# Designing an antibody against a MerR-family regulator

The target was a MerR-family DNA-binding transcriptional regulator from Actinomycetes, possibly a single domain of the full protein. The site lay toward its N-terminus, across helices and neighboring loops and strands. The binder was an antibody Fv, numbered sequentially along each chain.

Target sequence: MRIGELSARSGASVRSLRYYEEQGLLTAGRDSAGRRRYPESAVARVALIRRGFAASLSSRVIADLLPLLEAACVPRSRALLDAERQRLEAQIAAMTQARTRLDEVIALVTDPTRKCDA

Starting design: VH: QVQLQESGPGLVKPSETLSLTCAVSGHSIFGFAIWGWIRQPPGRGLEWIGSIVDDDNTKTNPSLKSRATISVDTSKNQFSLKLNSVTAADTAVYYCARYSLDDDEDAYWGQGTLVTVSS VL: DIQLTQSPSFLSASVGDRVTIICRASQGIDESLAWYQQKPGKAPKLLIYAASKLLSGVPSRFSGSGSGTEFTLTISSLQPEDFATYYCQQDDSSPWTFGQGTKVEIK

Here is the predicted structure of the unmutated complex.
């Protein structure tokens, strides 16, 4: 299929599909006119790539994950995803702490006796 | 709606580093998109400087290669451009932009900021 | 690098005219072409992406066509607010590049 059809069927924009190719996540064949061509399996592959980015995985992690999922290698896929989940949990904890500290600052500057100086 | 605002010094001396920051509002820079810098010398056409996705993946125009650095600060919801060793040829209006990487190809540009390189 | 060449570089037209601007790429870029409008002192404004897709809020008198190496922007009936410089831009491959621009002026 051509890139426009892959875009319509996968929901990814043409710009996204080009980006996935640049990152080595998606490979296009070429026809005799030099136009990009994709197999039917590309629709499912793009869907997996989009899910990975939506979960805040890096392109490197997605590149490692895709062959494992395509080979149905559950133990190695699970180990990779568990490591990424732990990284996200650490980030959530840090962001939660930062929000709490910001709320304390907001409370300080919301003193009703304080006036804005010009 | 996404809003982008460039900030930085309007005047930079030759051989110094041009530093610009793009503040993003109405959208998280943590979200997946291409964050770009484009410039336009006065009275001339547009030149893509480079871009970054919300990870460490950076691309720069080969004509600027080792001089240009683009970075993201997710804690401040900002991304930045540093251009080393500037000359008068680097005088331009500098724009930041967000290019969608999801289900459309929408693009939002800042208003632009003029940076003059002069003694 | 993919070079984009616009023609014409300059045109003079009257309100109500049909205007056609061509962008040619030095190699095949499929449909990875955008059209921008820029008025003096303003940032470029996206009109068309993916060669032919009209951005929401852009008047229907603007249309784009083409694939591969040749692309066309058409304004079916030129309005006073359409006098501007138009740029094509490719996002097929890095570095992203722009055409040299087409200035549309009042006849």
């Amino acid at each position: 299929m051509r890139i426009g059809e892959l875009s319509a069927r996968s929901g990814a924009s043409v710009r996204s599909l080009r980006y996935y190719e640049e990152q080595g996540l998606l490979t296009a064949g070429r026809d005799s006119a030099g136009r990009r061509r994709y197999p039917e399996s590309a629709v499912a592959r793009v869907a997996l790539i989009r899910r990975g980015f939506a979960a805040s995985l890096s392109s490197r992690v997605i590149a490692d994950l895709l062959p494992l999922l395509e080979a149905a290698c559950v133990p190695r896929s699970r180990a990779l995803l568990d490591a990424e989940r732990q990284r996200l949990e650490a980030q959530i904890a840090a962001m939660t702490q930062a929000r709490t500290r910001l709320d304390e600052v907001i409370a300080l500057v919301t003193d009703p006796t304080r006036k804005c100086d010009a | 709606q996404v809003q982008l605002q460039e900030s930085g010094p309007g005047l930079v001396k030759p051989s110094e580093t041009l530093s610009l920051t793009c503040a993003v509002s109405g959208h998280s820079i943590f979200g997946f998109a291409i964050w770009g810098w484009i410039r336009q010398p006065p009275g001339r056409g547009l030149e893509w400087i480079g871009s970054i996705v919300d990870d460490d993946n950076t691309k720069t125009n080969p004509s600027l290669k080792s001089r240009a650095t683009i970075s993201v600060d997710t804690s401040k919801n900002q991304f930045s451009l540093k251009l080393n060793s500037v000359t008068a040829a680097d005088t331009a209006v500098y724009y930041c932009a967000r290019y969608s990487l999801d289900d459309d190809e929408d693009a939002y540009w800042g208003q632009g900021t003029l940076v003059t390189v002069s003694s | 690098d993919i070079q984009l060449t616009q023609s014409p570089s300059f045109l003079s037209a009257s309100v109500g005219d049909r205007v056609t601007i061509i962008c040619r790429a030095s190699q095949g870029i499929d449909e990875s072409l955008a059209w921008y409008q820029q008025k003096p002192g303003k940032a470029p404004k996206l009109l068309i992406y993916a060669a032919s897709k009209l951005l929401s809020g852009v008047p229907s008198r603007f249309s784009g066509s083409g694939s591969g190496t040749e692309f066309t922007l058409t304004i079916s009936s030129l309005q006073p607010e359409d006098f501007a410089t138009y740029y094509c831009q490719q996002d097929d491959s890095s570095p992203w590049t722009f055409g040299q621009g087409t200035k549309v002026e009042i006849k």

All structures and outcomes here were computed, and none was tested experimentally. Each trial modified the best design so far, called the parent sequence.

## Trial 1

Heavy-chain D102L and D104H replaced CDR-H3 aspartates whose backbones hydrogen-bonded to target S13 and, for D102, S16. The variant was predicted to bind less tightly than the parent sequence. L102 held S13 but lost S16, and H104 only grazed S13. Although the lost bonds involved backbone, the aspartates may have helped shape the loop.

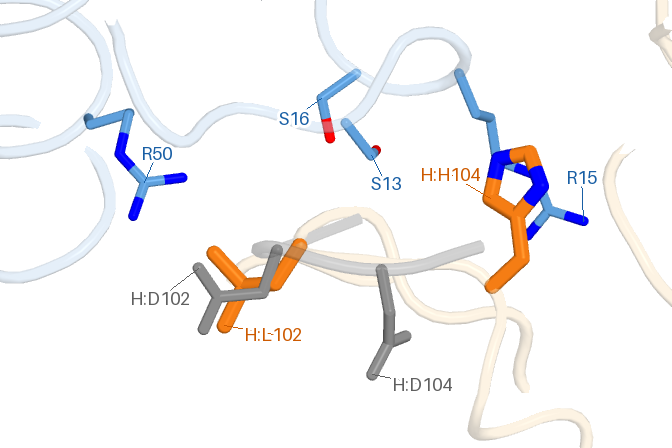
Heavy-chain D102L and D104H near target S13, R15, S16 and R50, with old side chains gray, new ones orange and target residues blue. Here and below, any dashes link polar atoms that lie close in one sampled model; the text counts only contacts that most of the models share.

## Trial 2

Light-chain D30W replaced a CDR-L1 residue that touched target I3 and formed a salt bridge with R36; light-chain W96D replaced one that brushed R15. Predicted affinity fell sharply, and no reliable pose emerged. Losing the salt bridge or losing W96's likely structural support could have been responsible.

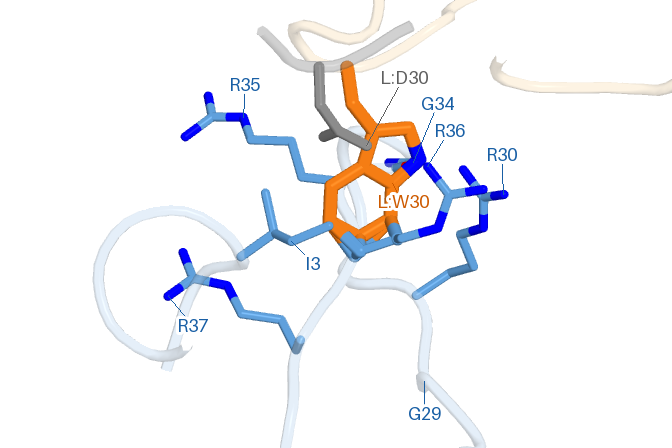
Light-chain D30W near target I3, R30, R35 and R36.

## Trial 3

Heavy-chain E105D shortened a CDR-H3 residue lying against target S13, V14 and R15, while light-chain S94R replaced a CDR-L3 serine just within reach of E22. Set against the parent sequence, the variant's predicted binding was superior, and both replacements were kept. R94 formed a salt bridge with E22, whereas D105 made no persistent contact. The new charge pair or the rearranged CDR-H3 bonding may have helped.

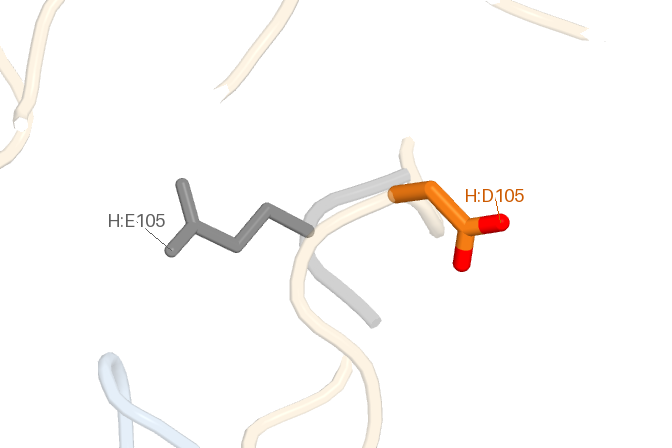
Heavy-chain E105D, with the old binder laid onto the new pose and no target residue close enough to draw.

## Trial 4

Heavy-chain V53W enlarged a CDR-H2 residue resting on target Y19, and light-chain D92Q neutralized a CDR-L3 partner of R18 and R36. The affinity prediction came back far lower, without a dependable pose. Glutamine cannot form salt bridges, a plausible cost, though tryptophan may also have fitted poorly.

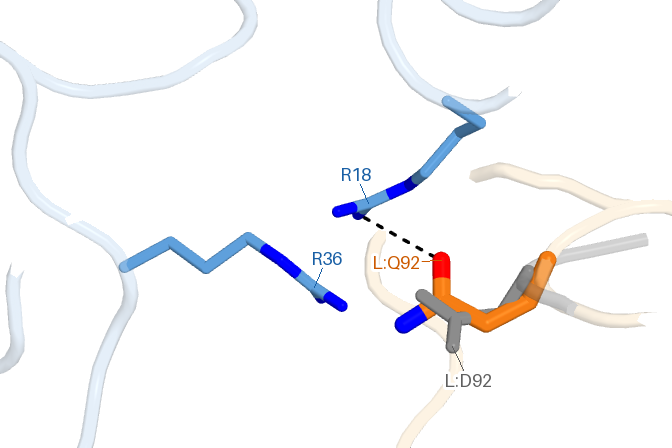
Light-chain D92Q beside target R18 and R36.

## Trial 5

Heavy-chain F32H replaced a CDR-H1 ring touching target Y19, and light-chain D91E lengthened the acid paired with R15. This variant was predicted to bind more tightly and became the parent sequence. H32 contacted Y19 and F53, E91 kept the salt bridge, and heavy-chain D105 now hydrogen-bonded to S13 and R15. The pair may have seated CDR-H3 better, but neither replacement was tested alone.

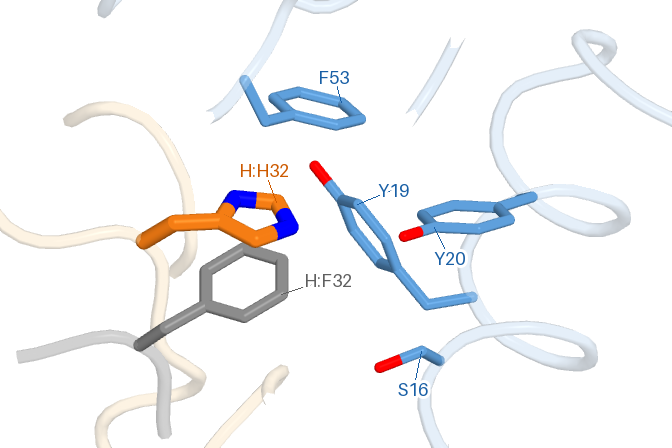
Heavy-chain F32H among target S16, Y19, Y20 and F53.

## Trial 6

Heavy-chain D105W was combined with light-chain D30Y, D92R and R94H. D105 had bonded to target S13 and R15, while the light-chain residues had paired with R36, with R18 and R36, and with E22, respectively. Predicted affinity dropped steeply, and the complex could not be placed with confidence. Stripping acids from an arginine-rich surface and adding an arginine probably spoiled the charge match.

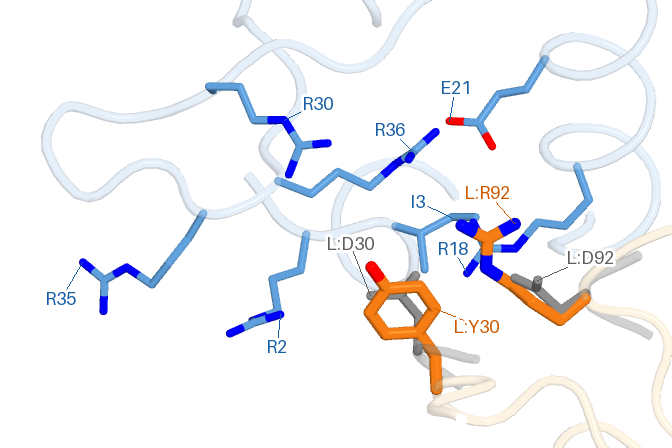
Light-chain D30Y and D92R near target R2, I3, R18 and R36.

## Trial 7

Heavy-chain D105V removed the acid contacting target S13 and R15, and light-chain R94Q removed the charge paired with E22. Modelled binding was about level with the parent sequence, which was retained. V105 kept a backbone hydrogen bond to R15, and Q94 hardly reached E22. Neither original charge therefore seemed essential.

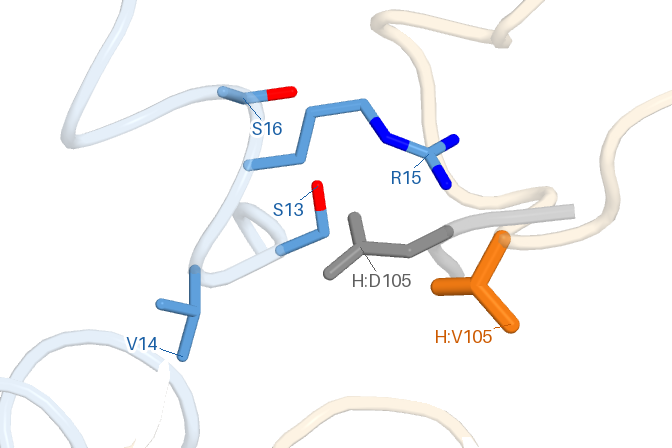
Heavy-chain D105V beside target S13, V14, R15 and S16.

## Trial 8

Heavy-chain Y99Q replaced a CDR-H3 ring lying against target R15, and light-chain E31F replaced the CDR-L1 partner of R2. The prediction was for much weaker binding. Q99 still touched R15, and F31 settled against I3, G4 and V14. That nonpolar contact apparently could not offset losing the salt bridge, the tyrosine ring, or both.

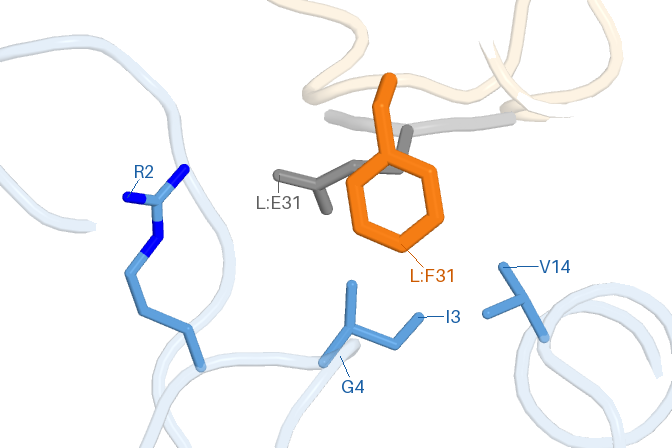
Light-chain E31F near target R2, I3, G4 and V14.

## Trial 9

Heavy-chain I34L, V53Y and K59Y were combined with light-chain R94Y. I34, in CDR-H1, had no stable contact; V53 touched target Y19, K59 skimmed E22, and R94 paired with E22. The variant was predicted to bind more tightly, and all four replacements were carried forward.

L34 and Y53 both leaned on Y19, Y94 lay against E22, and Y59 made no lasting contact. Heavy-chain D102 also gained a salt bridge with R50. Better enclosure of Y19's ring was a plausible reason, though no single replacement could be credited.

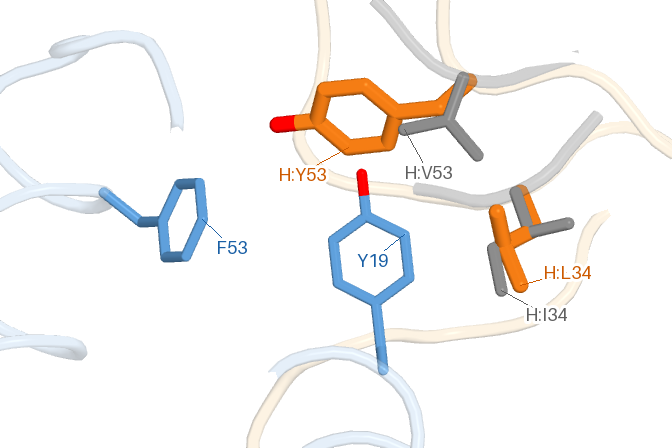
Heavy-chain V53Y and I34L near target Y19 and F53.

## Trial 10

Heavy-chain L101E replaced a CDR-H3 leucine packed against target R15 and Y19, and light-chain D92G removed the side chain paired with R18 and R36. Predicted affinity went down heavily, with no trustworthy pose. Burying a charge where leucine had fitted could have been costly, as could leaving those arginines unpartnered.

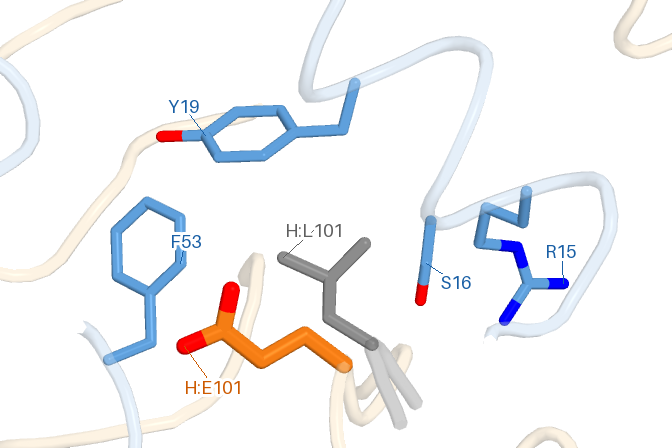
Heavy-chain L101E laid onto the earlier design's pose, near target R15, S16, Y19 and F53.

## Trial 11

Heavy-chain Y53L and L101Y accompanied light-chain E91R and Y94F. Y53 had touched target Y19, L101 both R15 and Y19, and Y94 E22, while E91 paired with R15. Against the parent sequence, computed binding was far inferior, and the pose was uncertain. R91 would be expected to repel R15, and Y101 may have crowded the site.

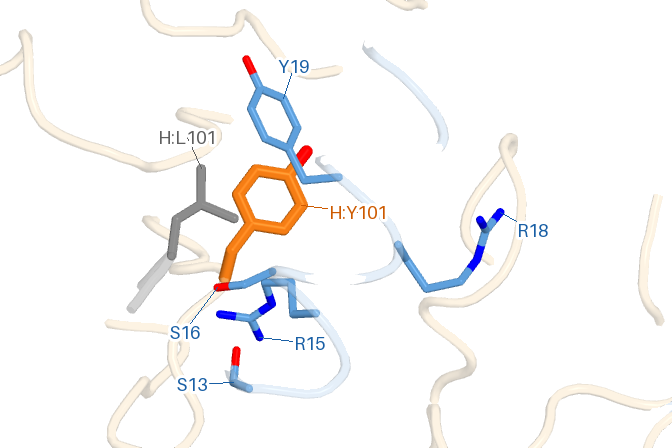
Heavy-chain L101Y laid onto the earlier design's pose, near target R15, S16, R18 and Y19.

## Trial 12

Heavy-chain D105E and light-chain E91D restored starting residues at positions contacting target R15 and, for D105, S13. The affinity prediction came back much lower. E105 contacted S13, V14 and R15, and D91 kept its salt bridge, but heavy-chain D102 lost R50, S16 and its backbone-to-backbone bond with S13. With charge unchanged, side-chain length probably mattered by positioning CDR-H3.

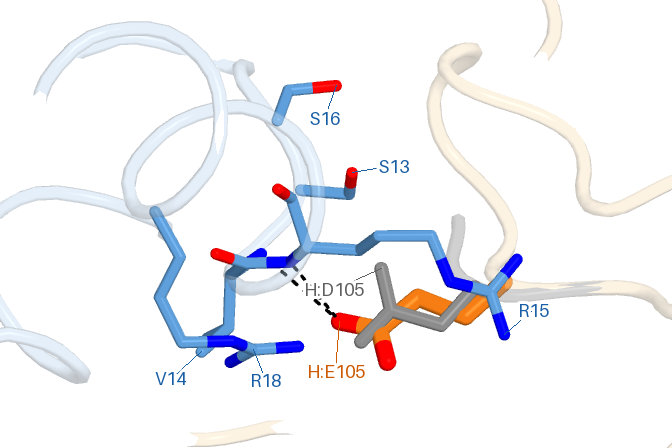
Heavy-chain D105E beside target S13, V14, R15 and R18.

## Trial 13

Heavy-chain H32Y, L34I and D105R were combined with light-chain Y94R. The old residues had touched target F53, Y19, S13 with R15, and E22, respectively. The variant was predicted to bind less tightly. Y32 gained hydrogen bonds to S16 and Y20, and R94 paired with E22, but I34 traded Y19 for R15 and R105 had no stable contact. Heavy-chain D102 also let go of S13 and S16, suggesting that a disturbed CDR-H3 outweighed the gains.

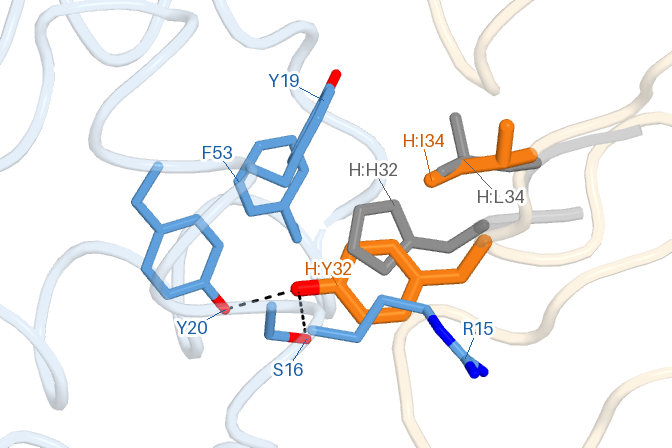
Heavy-chain H32Y and L34I near target R15, S16, Y19, Y20 and F53.

## Trial 14

Heavy-chain Y99D replaced the ring against target R15, and light-chain A50L enlarged a CDR-L2 residue touching V14. Predicted affinity fell a long way. D99 touched R15 without forming a salt bridge, L50 reached I3 as well as V14, and heavy-chain D102 lost S13 and S16. Together with trial 8, this suggested that the ring mattered, although leucine's bulk could have contributed.

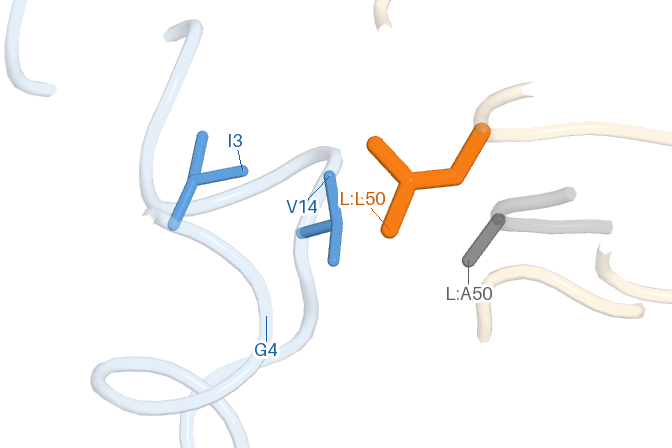
Light-chain A50L near target I3, G4 and V14.

## Trial 15

Heavy-chain Y53K and D105H replaced residues contacting target Y19, and S13 with R15, respectively. Compared with the parent sequence, modelled binding was inferior. K53 touched Y19 and F53, but H105 only rested on S13, and heavy-chain D102 lost S16 and R50. A larger residue at 105 may again have displaced the loop, though lysine could have shared the blame.

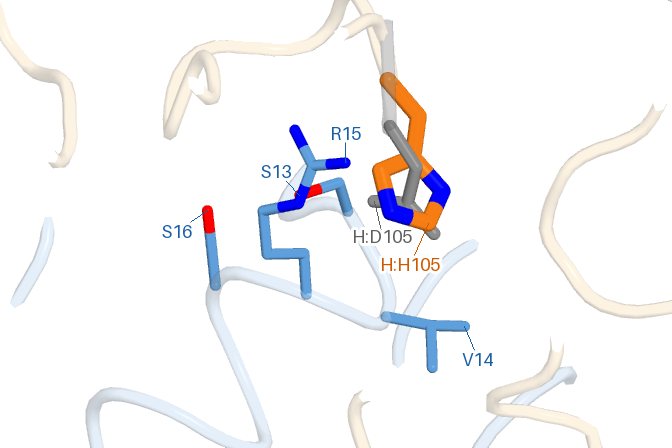
Heavy-chain D105H beside target S13, V14, R15 and S16.

## Trial 16

Heavy-chain A107V enlarged a CDR-H3 residue at the edge of target R15, and light-chain Y94R replaced the ring against E22. The affinity prediction came back essentially flat, so the parent sequence stayed. V107 remained peripheral, while R94 restored the E22 salt bridge. That charge pair seemed to offer no advantage over tyrosine.

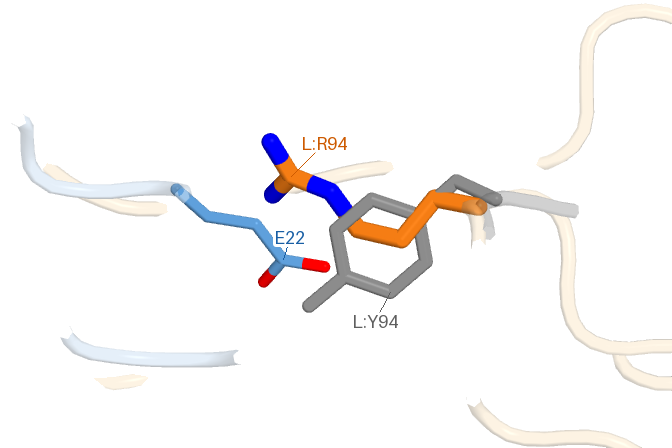
Light-chain Y94R beside target E22.

## Trial 17

Heavy-chain A107V, again replacing the alanine bordering target R15, was paired with light-chain S32N, at a CDR-L1 position that grazed V14 and R18. The variant was predicted to bind about as tightly as the parent sequence and was not adopted. V107 stayed marginal, and N32 sat more closely against V14 and R18, apparently to little effect.

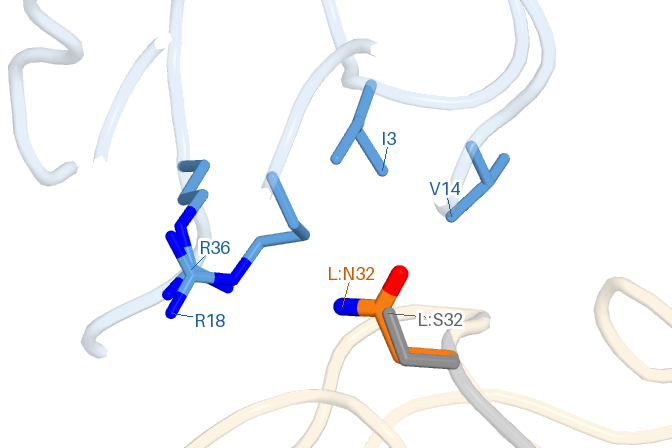
Light-chain S32N among target I3, V14, R18 and R36.

## The final design and what the target favored

The best design came from trial 9, carrying heavy-chain F32H, I34L, V53Y, K59Y and E105D with light-chain D91E and S94Y. Its predicted binding was far better than the starting design's, and its interface was modelled with confidence.

Final design: VH: QVQLQESGPGLVKPSETLSLTCAVSGHSIFGHALWGWIRQPPGRGLEWIGSIYDDDNTYTNPSLKSRATISVDTSKNQFSLKLNSVTAADTAVYYCARYSLDDDDDAYWGQGTLVTVSS VL: DIQLTQSPSFLSASVGDRVTIICRASQGIDESLAWYQQKPGKAPKLLIYAASKLLSGVPSRFSGSGSGTEFTLTISSLQPEDFATYYCQQEDSYPWTFGQGTKVEIK

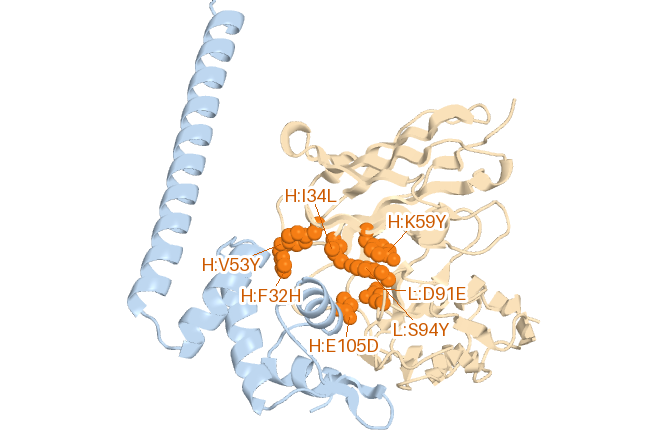
The whole final complex, with the target pale blue, the binder pale orange and side chains differing from the start as orange spheres.

The predictions favored light-chain acids facing the target's arginines: D30 and E31 at R2, D30 and D92 at R36, D92 at R18, and E91 at R15. They also favored heavy-chain Y99 and L101 against R15, L34, Y53 and L101 around Y19, and H32 against F53. CDR-H3 did best with its backbone bonded to S13, R15 and S16, D102 reaching R50, and a short side chain such as aspartate or valine at 105. Light-chain 94 was more permissive, accepting tyrosine, arginine or glutamine near E22.

The predictions argued against neutralizing or reversing those light-chain acids, replacing heavy-chain Y99 or L101, and putting long or bulky residues at heavy-chain 105. Because every trial combined replacements, these preferences remained inferences. Added contacts repeatedly failed to pay off when the arginine pairings or the CDR-H3 backbone bonds were lost.